# Design review: a minibinder against a peptidase S24/S26 domain protein

The target was a peptidase S24/S26A/S26B/S26C domain-containing protein from Alphaproteobacteria.

Target sequence: MNMTIINLGQITAGFPSPAADHEHNRLDLLQKLVKKPASTFVFEVQGVSMIQAGIMPGAWLVVDRSITPRNGHTVVAVVNSEFTVKRFGYQDGHPALFSANKKYAPILFKEFDELEIWGVATYCINPLV

Starting binder sequence: MIKKIISSLEILMEEAYELYLEYIEDKKKRNFYMILFADLYESYYKLGEKYGIKLKQEEAFDMIFYVD

In silico complex, binder last:
Amino acid sequence: MNMTIINLGQITAGFPSPAADHEHNRLDLLQKLVKKPASTFVFEVQGVSMIQAGIMPGAWLVVDRSITPRNGHTVVAVVNSEFTVKRFGYQDGHPALFSANKKYAPILFKEFDELEIWGVATYCINPLV
Amino acid sequence: MIKKIISSLEILMEEAYELYLEYIEDKKKRNFYMILFADLYESYYKLGEKYGIKLKQEEAFDMIFYVD
């Protein structure tokens, strides 16, 4: 589990790690990106609702379920049994989910019975090729 | 003992992910298996930490999930 395991597809790194947890001189992208492995998951973005925030289709989101959502956080939420990426915030003092796409209206928590914040996105890795 | 439980969790996690992929076009079913995988993974990781056992599946990001 080192830099060579940056998964850009079918490559899986559930194999031996060639390095100890710490070397004073090396950059470990996994250690940088994943603070709490037990609560961290990776999603590939398929939608466009956050495109004006720079989250493109095909991007990977590093999502940590142990982080309490706060105003301005990008979150993965479950809305009507579908996982979607939104920005958590407030509208008129009420919690709401916002898209970064002008064609999408905010989602108010009181308007949906099946609305849950699943985790907070900590990194977005956009593909450039 | 506890290593057997950890090994069983690994098998269940792999099965849950295989079912997630099998139902990839059925968003409701695939999301159920995604949630099942995450719950199993949390238990798996906690047991590994509690008993000092090196886990075969150390990071959840080895499994890719999808979001709209």

All structures, and all verdicts on whether an edit strengthened, weakened or preserved binding, were computed rather than measured.

## The binder's strand and second helix

Step 1 made F65Q in the binder's strand, where F65 formed backbone hydrogen bonds with target V42 and E44 and lay against target F43. Carrying it, the binder formed a weaker predicted interaction, so the starting sequence remained the working design. The variant could not be placed reliably on the target. Glutamine offers the same backbone groups, which suggests that the aromatic side chain helped hold the strand in place.

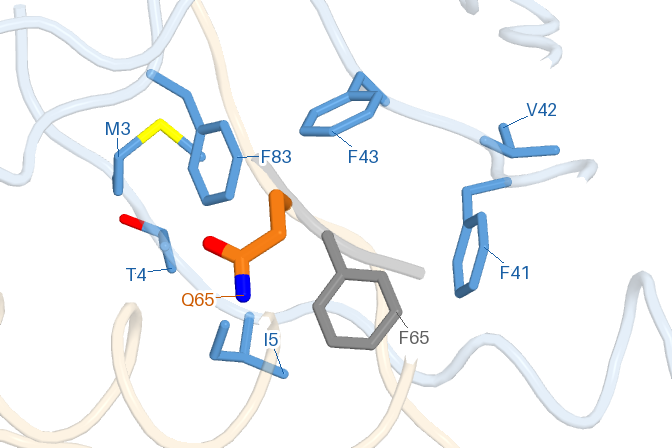
F65Q beside target V42 and F43, with the old side chain in gray, the new one in orange and target residues in blue. Each close-up shows one of several predicted models, with close polar atoms joined by dashes; the text goes by what most predictions agree on, which may be fewer bonds.

Step 2 combined M34A/Y45F in the second helix. Binder M34 touched target F43, F83 and W118, while Y45 covered target P37 and A38. The variant roughly kept its predicted affinity and was not adopted. A34 reached only F83, and F45 retained both partners. The contacts did not explain why trimming methionine had no evident cost in this pair.

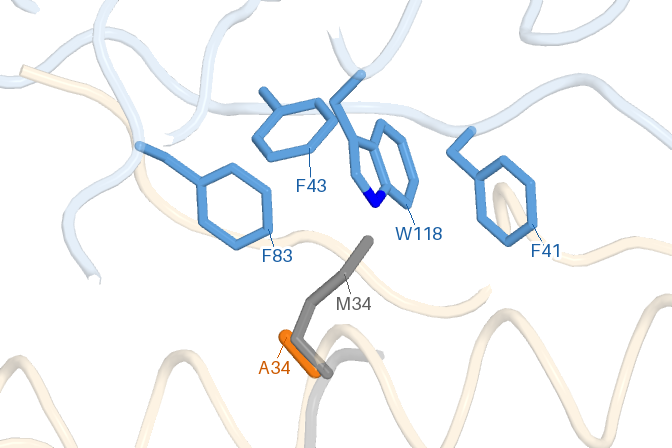
M34A among target F41, F43, F83 and W118.

## The loop and the neighboring helix

Step 3 paired E42Y/F61A. In the binder's helix, E42 grazed target A38; in its loop, F61 rested on target L30, V34 and V42. With both edits, predicted affinity rose, and the variant became the working design. Y42 settled against target A38, whereas A61 only brushed the surface. Binder K28 gained contact with target S81 and binder M34 with target F41, while binder Y41 lost F41 and its hydrogen bond to the target P37 backbone. Tyrosine may suit the small nonpolar patch better than glutamate, or removing the loop ring may have let the binder settle differently. Neither edit was tested alone.

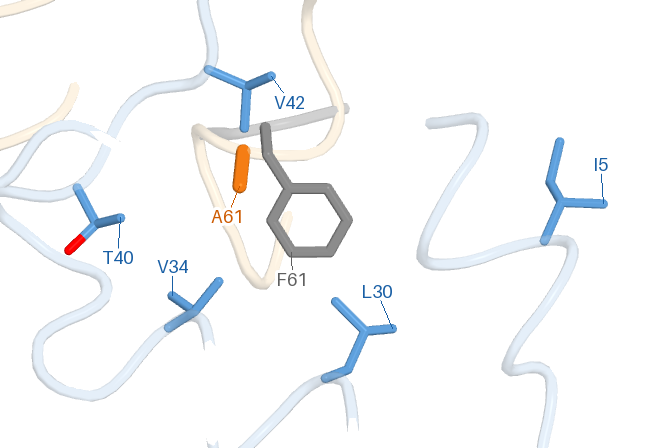
F61A near target L30, V34, T40 and V42.

Step 4 tried D62Y in the loop, where D62 touched target M1 and shared a backbone hydrogen bond with it. The modelled interaction about matched that of the working design, and the edit was dropped. Y62 lay against target P16, P18 and L30 instead, perhaps trading one contact site for another of similar worth.

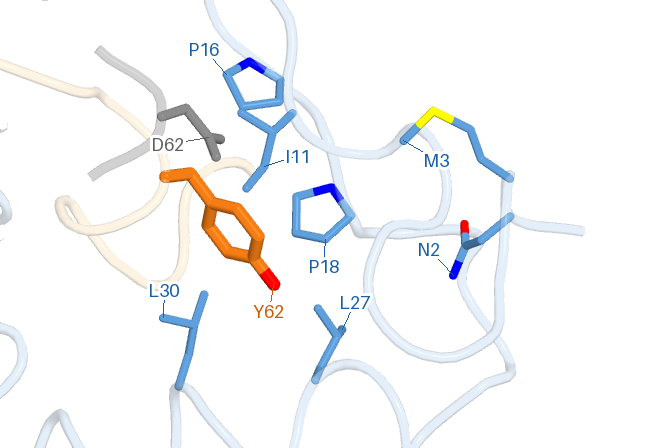
D62Y with target P16, P18 and L30.

Step 5 introduced E59L at a loop glutamate that only skimmed target L30, V34 and P37. The variant gained predicted affinity and became the working design. L59 made close contact with all three and with target Q31. This mostly nonpolar patch probably favored a side chain that could cover it without burying a charge.

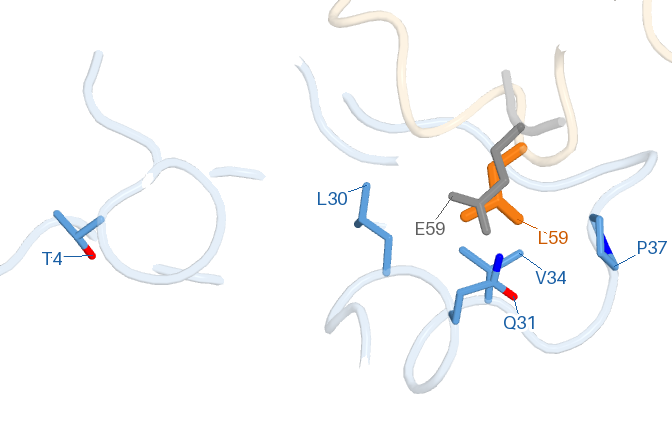
E59L facing target L30, Q31, V34 and P37.

Step 6 made Y42H/K56R. Binder Y42 leaned on target A38, and K56, in the loop, had no lasting target contact. Predicted affinity fell sharply, and the pair was rejected. Neither new residue held on to the target, and the binder shifted. It gained contacts, including a salt bridge from its K27 to target E82, but its M34, I35 and L59 parted from target F41, F83 and L30, respectively. Losing the tyrosine's support was a plausible cause, although K56R could not be excluded.

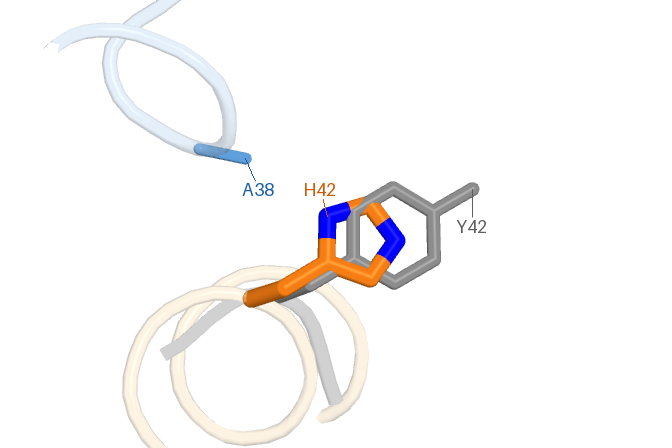
Y42H next to target A38.

## The strand and the target's aromatic patch

Step 7 placed Y66R in the strand, where Y66 lay along target E44 and Q46. Carrying arginine, the binder about equalled the working design in predicted binding, so tyrosine stayed. R66 touched only Q46 and formed no salt bridge with E44. The ring's contact with E44 therefore seemed dispensable.

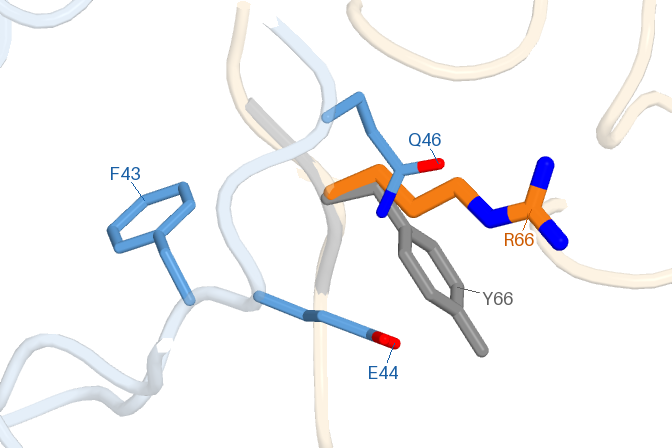
Y66R alongside target F43, E44 and Q46.

Step 8 tested M34Y at the helix methionine, which by then contacted target F41, F43, F83 and W118. The variant lost much of its predicted affinity and was discarded. Y34 touched the same residues, so the contacts alone gave no explanation. A rigid ring with a polar hydroxyl may fit this aromatic cluster poorly, where flexible methionine could adapt and the alanine of step 2 needed little room.

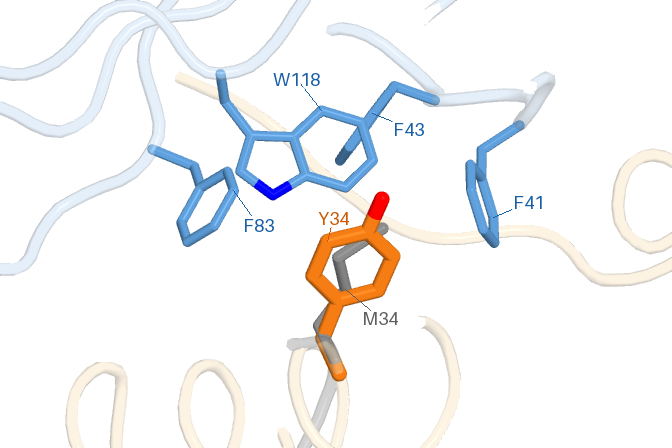
M34Y amid target F41, F43, F83 and W118.

Step 9 joined M63T/Y66Q. Binder M63, in the loop, made glancing contact with target V42, and Y66 met target E44 and Q46. Computed affinity declined, and neither edit was kept. T63 still just reached V42, while Q66 retained only Q46. Arginine had given up the same E44 contact without penalty, so that loss was an unlikely explanation, and either edit could have been responsible.

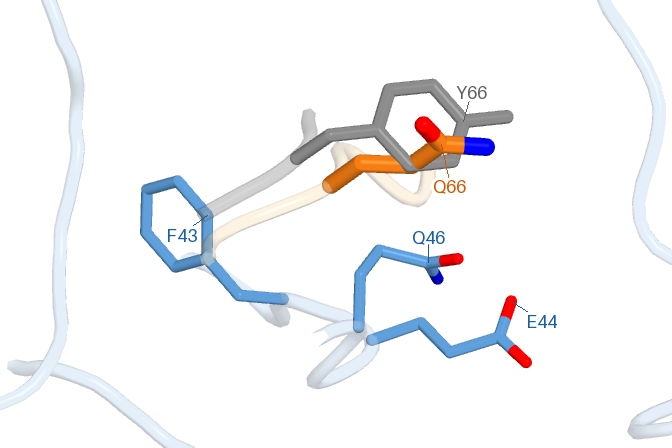
Y66Q beside target F43, E44 and Q46.

Step 10 made A38L in the binder's helix, whose alanine sat against target F41 and W118. The predicted interaction was far weaker than that of the working design, and the edit was rejected. No dependable bound arrangement emerged. The helix probably approached these rings too closely to admit a branched side chain.

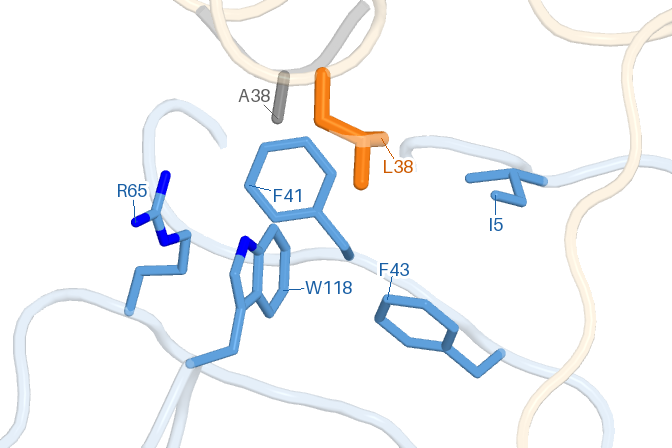
Binder A38L with target F41, F43, R65 and W118.

## Along the helix and at the strand's tip

Step 11 introduced N31A. In the helix, N31 hydrogen-bonded to the backbone of target S81 and touched target F83. The variant gained modelled affinity and became the working design. A31 kept the F83 contact without the hydrogen bond, and binder D68 also lost a backbone bond to F83. Alanine favors helices more than asparagine does and is cheaper to bury beside a ring, which may have outweighed those losses.

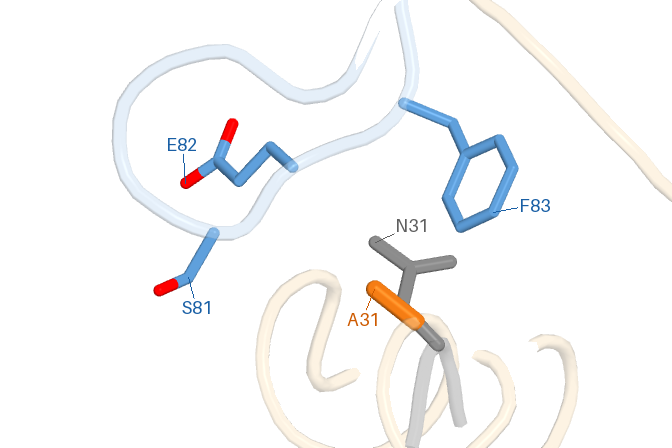
N31A near target S81, E82 and F83.

Step 12 tried Y45F alone, at the helix tyrosine covering target P37 and A38. Predicted affinity held about steady, and the working design was unchanged. F45 made the same contacts, as it had in step 2, suggesting that the hydroxyl contributed little.

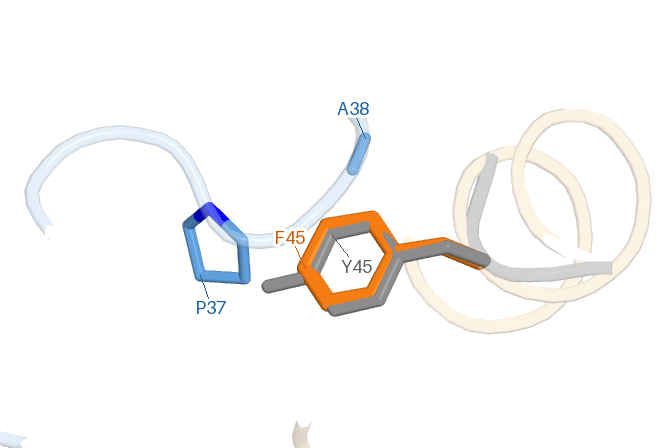
Y45F over target P37 and A38.

Step 13 made A38M at the binder alanine facing target F41 and W118. Carrying methionine, the binder formed a much weaker predicted interaction, so alanine stayed. M38 reached both rings and target F43, and some contacts appeared elsewhere. However, binder K28, R30 and M34 lost their respective contacts with target S81, Q46 and F41. Together with A38L, this implied that even flexible bulk here disturbed the helix's seating.

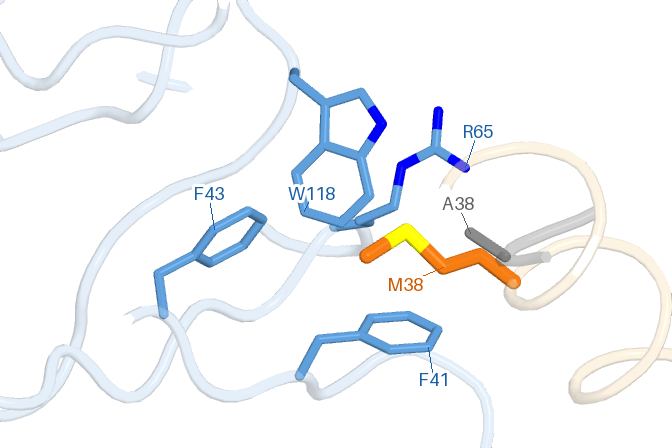
Binder A38M among target F41, F43, R65 and W118.

Step 14 placed D68E at the strand's tip. Binder D68 made hydrogen bonds involving the backbone with target T84 and V85, and sat near the like charge of target E82. The variant roughly kept its computed affinity and was set aside. E68 was no longer close to E82 and bonded to the target F83 backbone instead. Reduced repulsion may have balanced the altered hydrogen bonding.

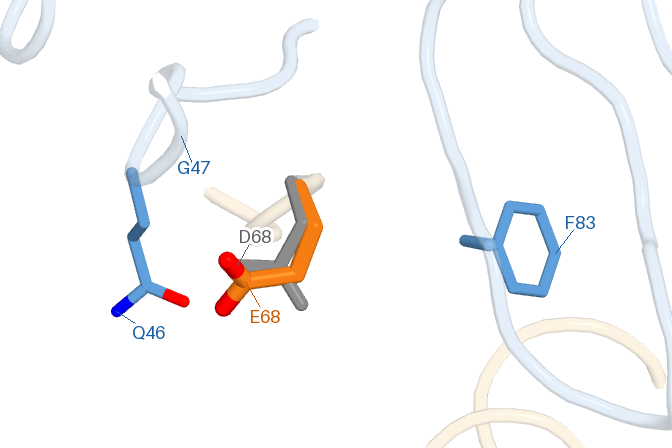
D68E with target Q46, G47 and F83.

## Around target P37 and F41

Step 15 combined Y41T/A60E. The binder's helix residue Y41 touched target A38, and its loop residue A60 rested on target F41. Predicted affinity fell, and the pair was dropped. T41 met F41, E60 only grazed target P37, and the binder shifted, pulling L59 away from target L30, V34 and P37. A charge beside F41 may have displaced the loop, but the smaller residue at binder position 41 could also have contributed.

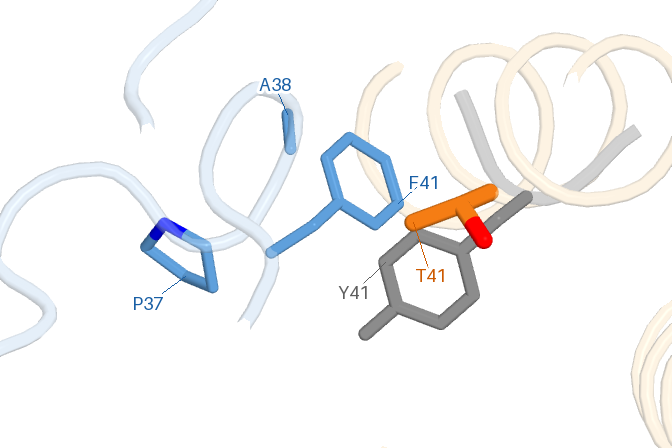
Y41T near target P37, A38 and F41.

Step 16 tested L59F at the loop leucine lying on target L30, V34 and P37. The modelled interaction was comparable to that of the working design, and leucine was retained. F59 covered the same residues, so nonpolar character appeared to matter more than exact shape.

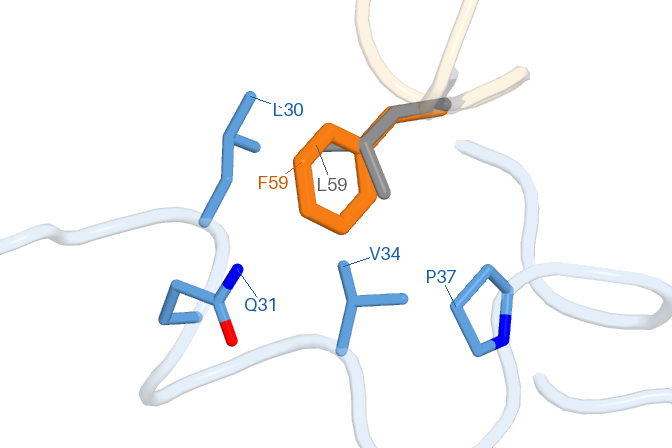
L59F facing target L30, Q31, V34 and P37.

Step 17 made F37H in the helix, where binder F37 pressed against target F41. The variant lost predicted affinity and was not kept. H37 scarcely reached F41, probably because the smaller, more polar histidine ring was a poorer partner for that hydrophobic surface.

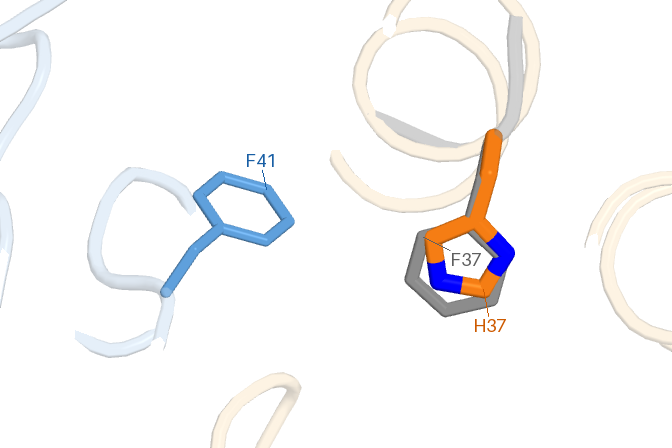
F37H beside target F41.

## The margins of the loop and strand

Step 18 introduced Q57Y at a loop glutamine that lightly brushed target I11 and T12. Expected affinity stayed about level, and the edit was not adopted. Y57 found no consistent partner on the target, suggesting that this position added little to the interface.

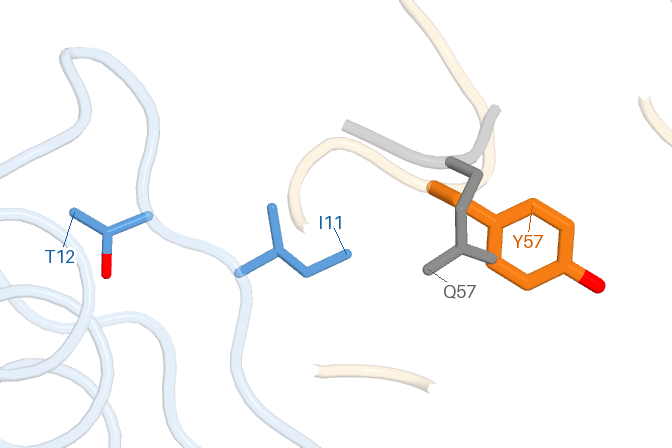
Q57Y near target I11 and T12.

Step 19 tried Y66L at the strand tyrosine contacting target E44 and Q46. Carrying leucine, the binder about matched the working design in predicted binding, and tyrosine remained. L66 touched only Q46. Binder I35 gained contact with target W118 and binder K46 with target A38, while binder R30 lost its hydrogen bond to Q46. These changes may have offset one another at a fairly tolerant position.

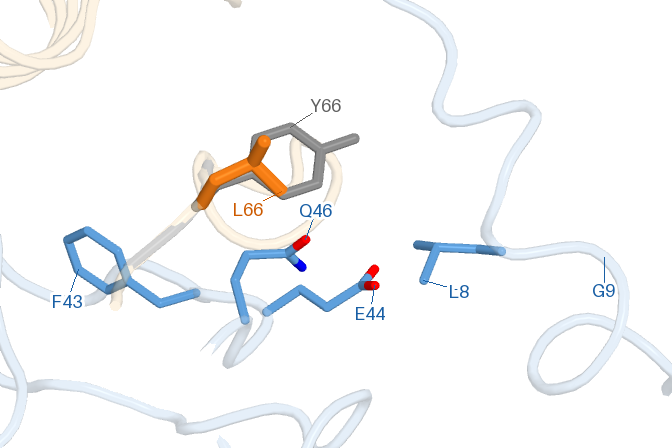
Y66L alongside target F43, E44 and Q46.

## The whole interface

The best design carried N31A/E42Y/E59L/F61A, from steps 3, 5 and 11, and its predicted binding was far better than that of the start.

Final binder sequence: MIKKIISSLEILMEEAYELYLEYIEDKKKRAFYMILFADLYYSYYKLGEKYGIKLKQELAADMIFYVD

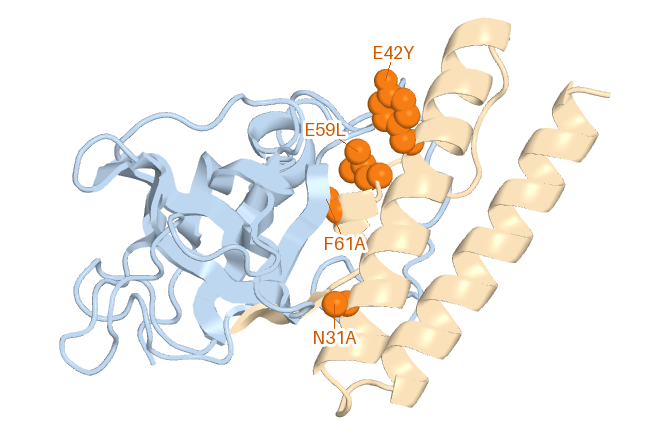
The final complex, with the target in pale blue, the binder in pale orange and the side chains changed by N31A/E42Y/E59L/F61A as orange spheres.

In this confidently modelled interface, the binder's strand paired with the target backbone through F65, V67 and D68. The predictions favored phenylalanine over glutamine at position 65, against target F43. Binder V67 nestled among target F43, V45, V76, F83, T84 and V85, but was never varied; neither was binder D39, which formed a salt bridge with target R65.

On the binder's helix, the predictions favored closely fitting nonpolar residues over the target's aromatic patch: alanine at 31 and 38, methionine at 34 and phenylalanine at 37. Beside target A38, they favored tyrosine at 42, a gain seen only together with alanine at 61, and accepted tyrosine or phenylalanine at 45. At loop position 59, leucine or phenylalanine suited the patch formed by target L30, V34 and P37. Single edits at binder positions 57, 62, 66 and 68 made little predicted difference.

The predictions argued most strongly against added bulk at binder position 38, tyrosine at 34 and the Y42H/K56R pair. They also disfavored polar replacements for F37 and F65, and the pairs M63T/Y66Q and Y41T/A60E. Overall, they favored covering the target's nonpolar patches with side chains sized to the available room, even at the cost of a hydrogen bond.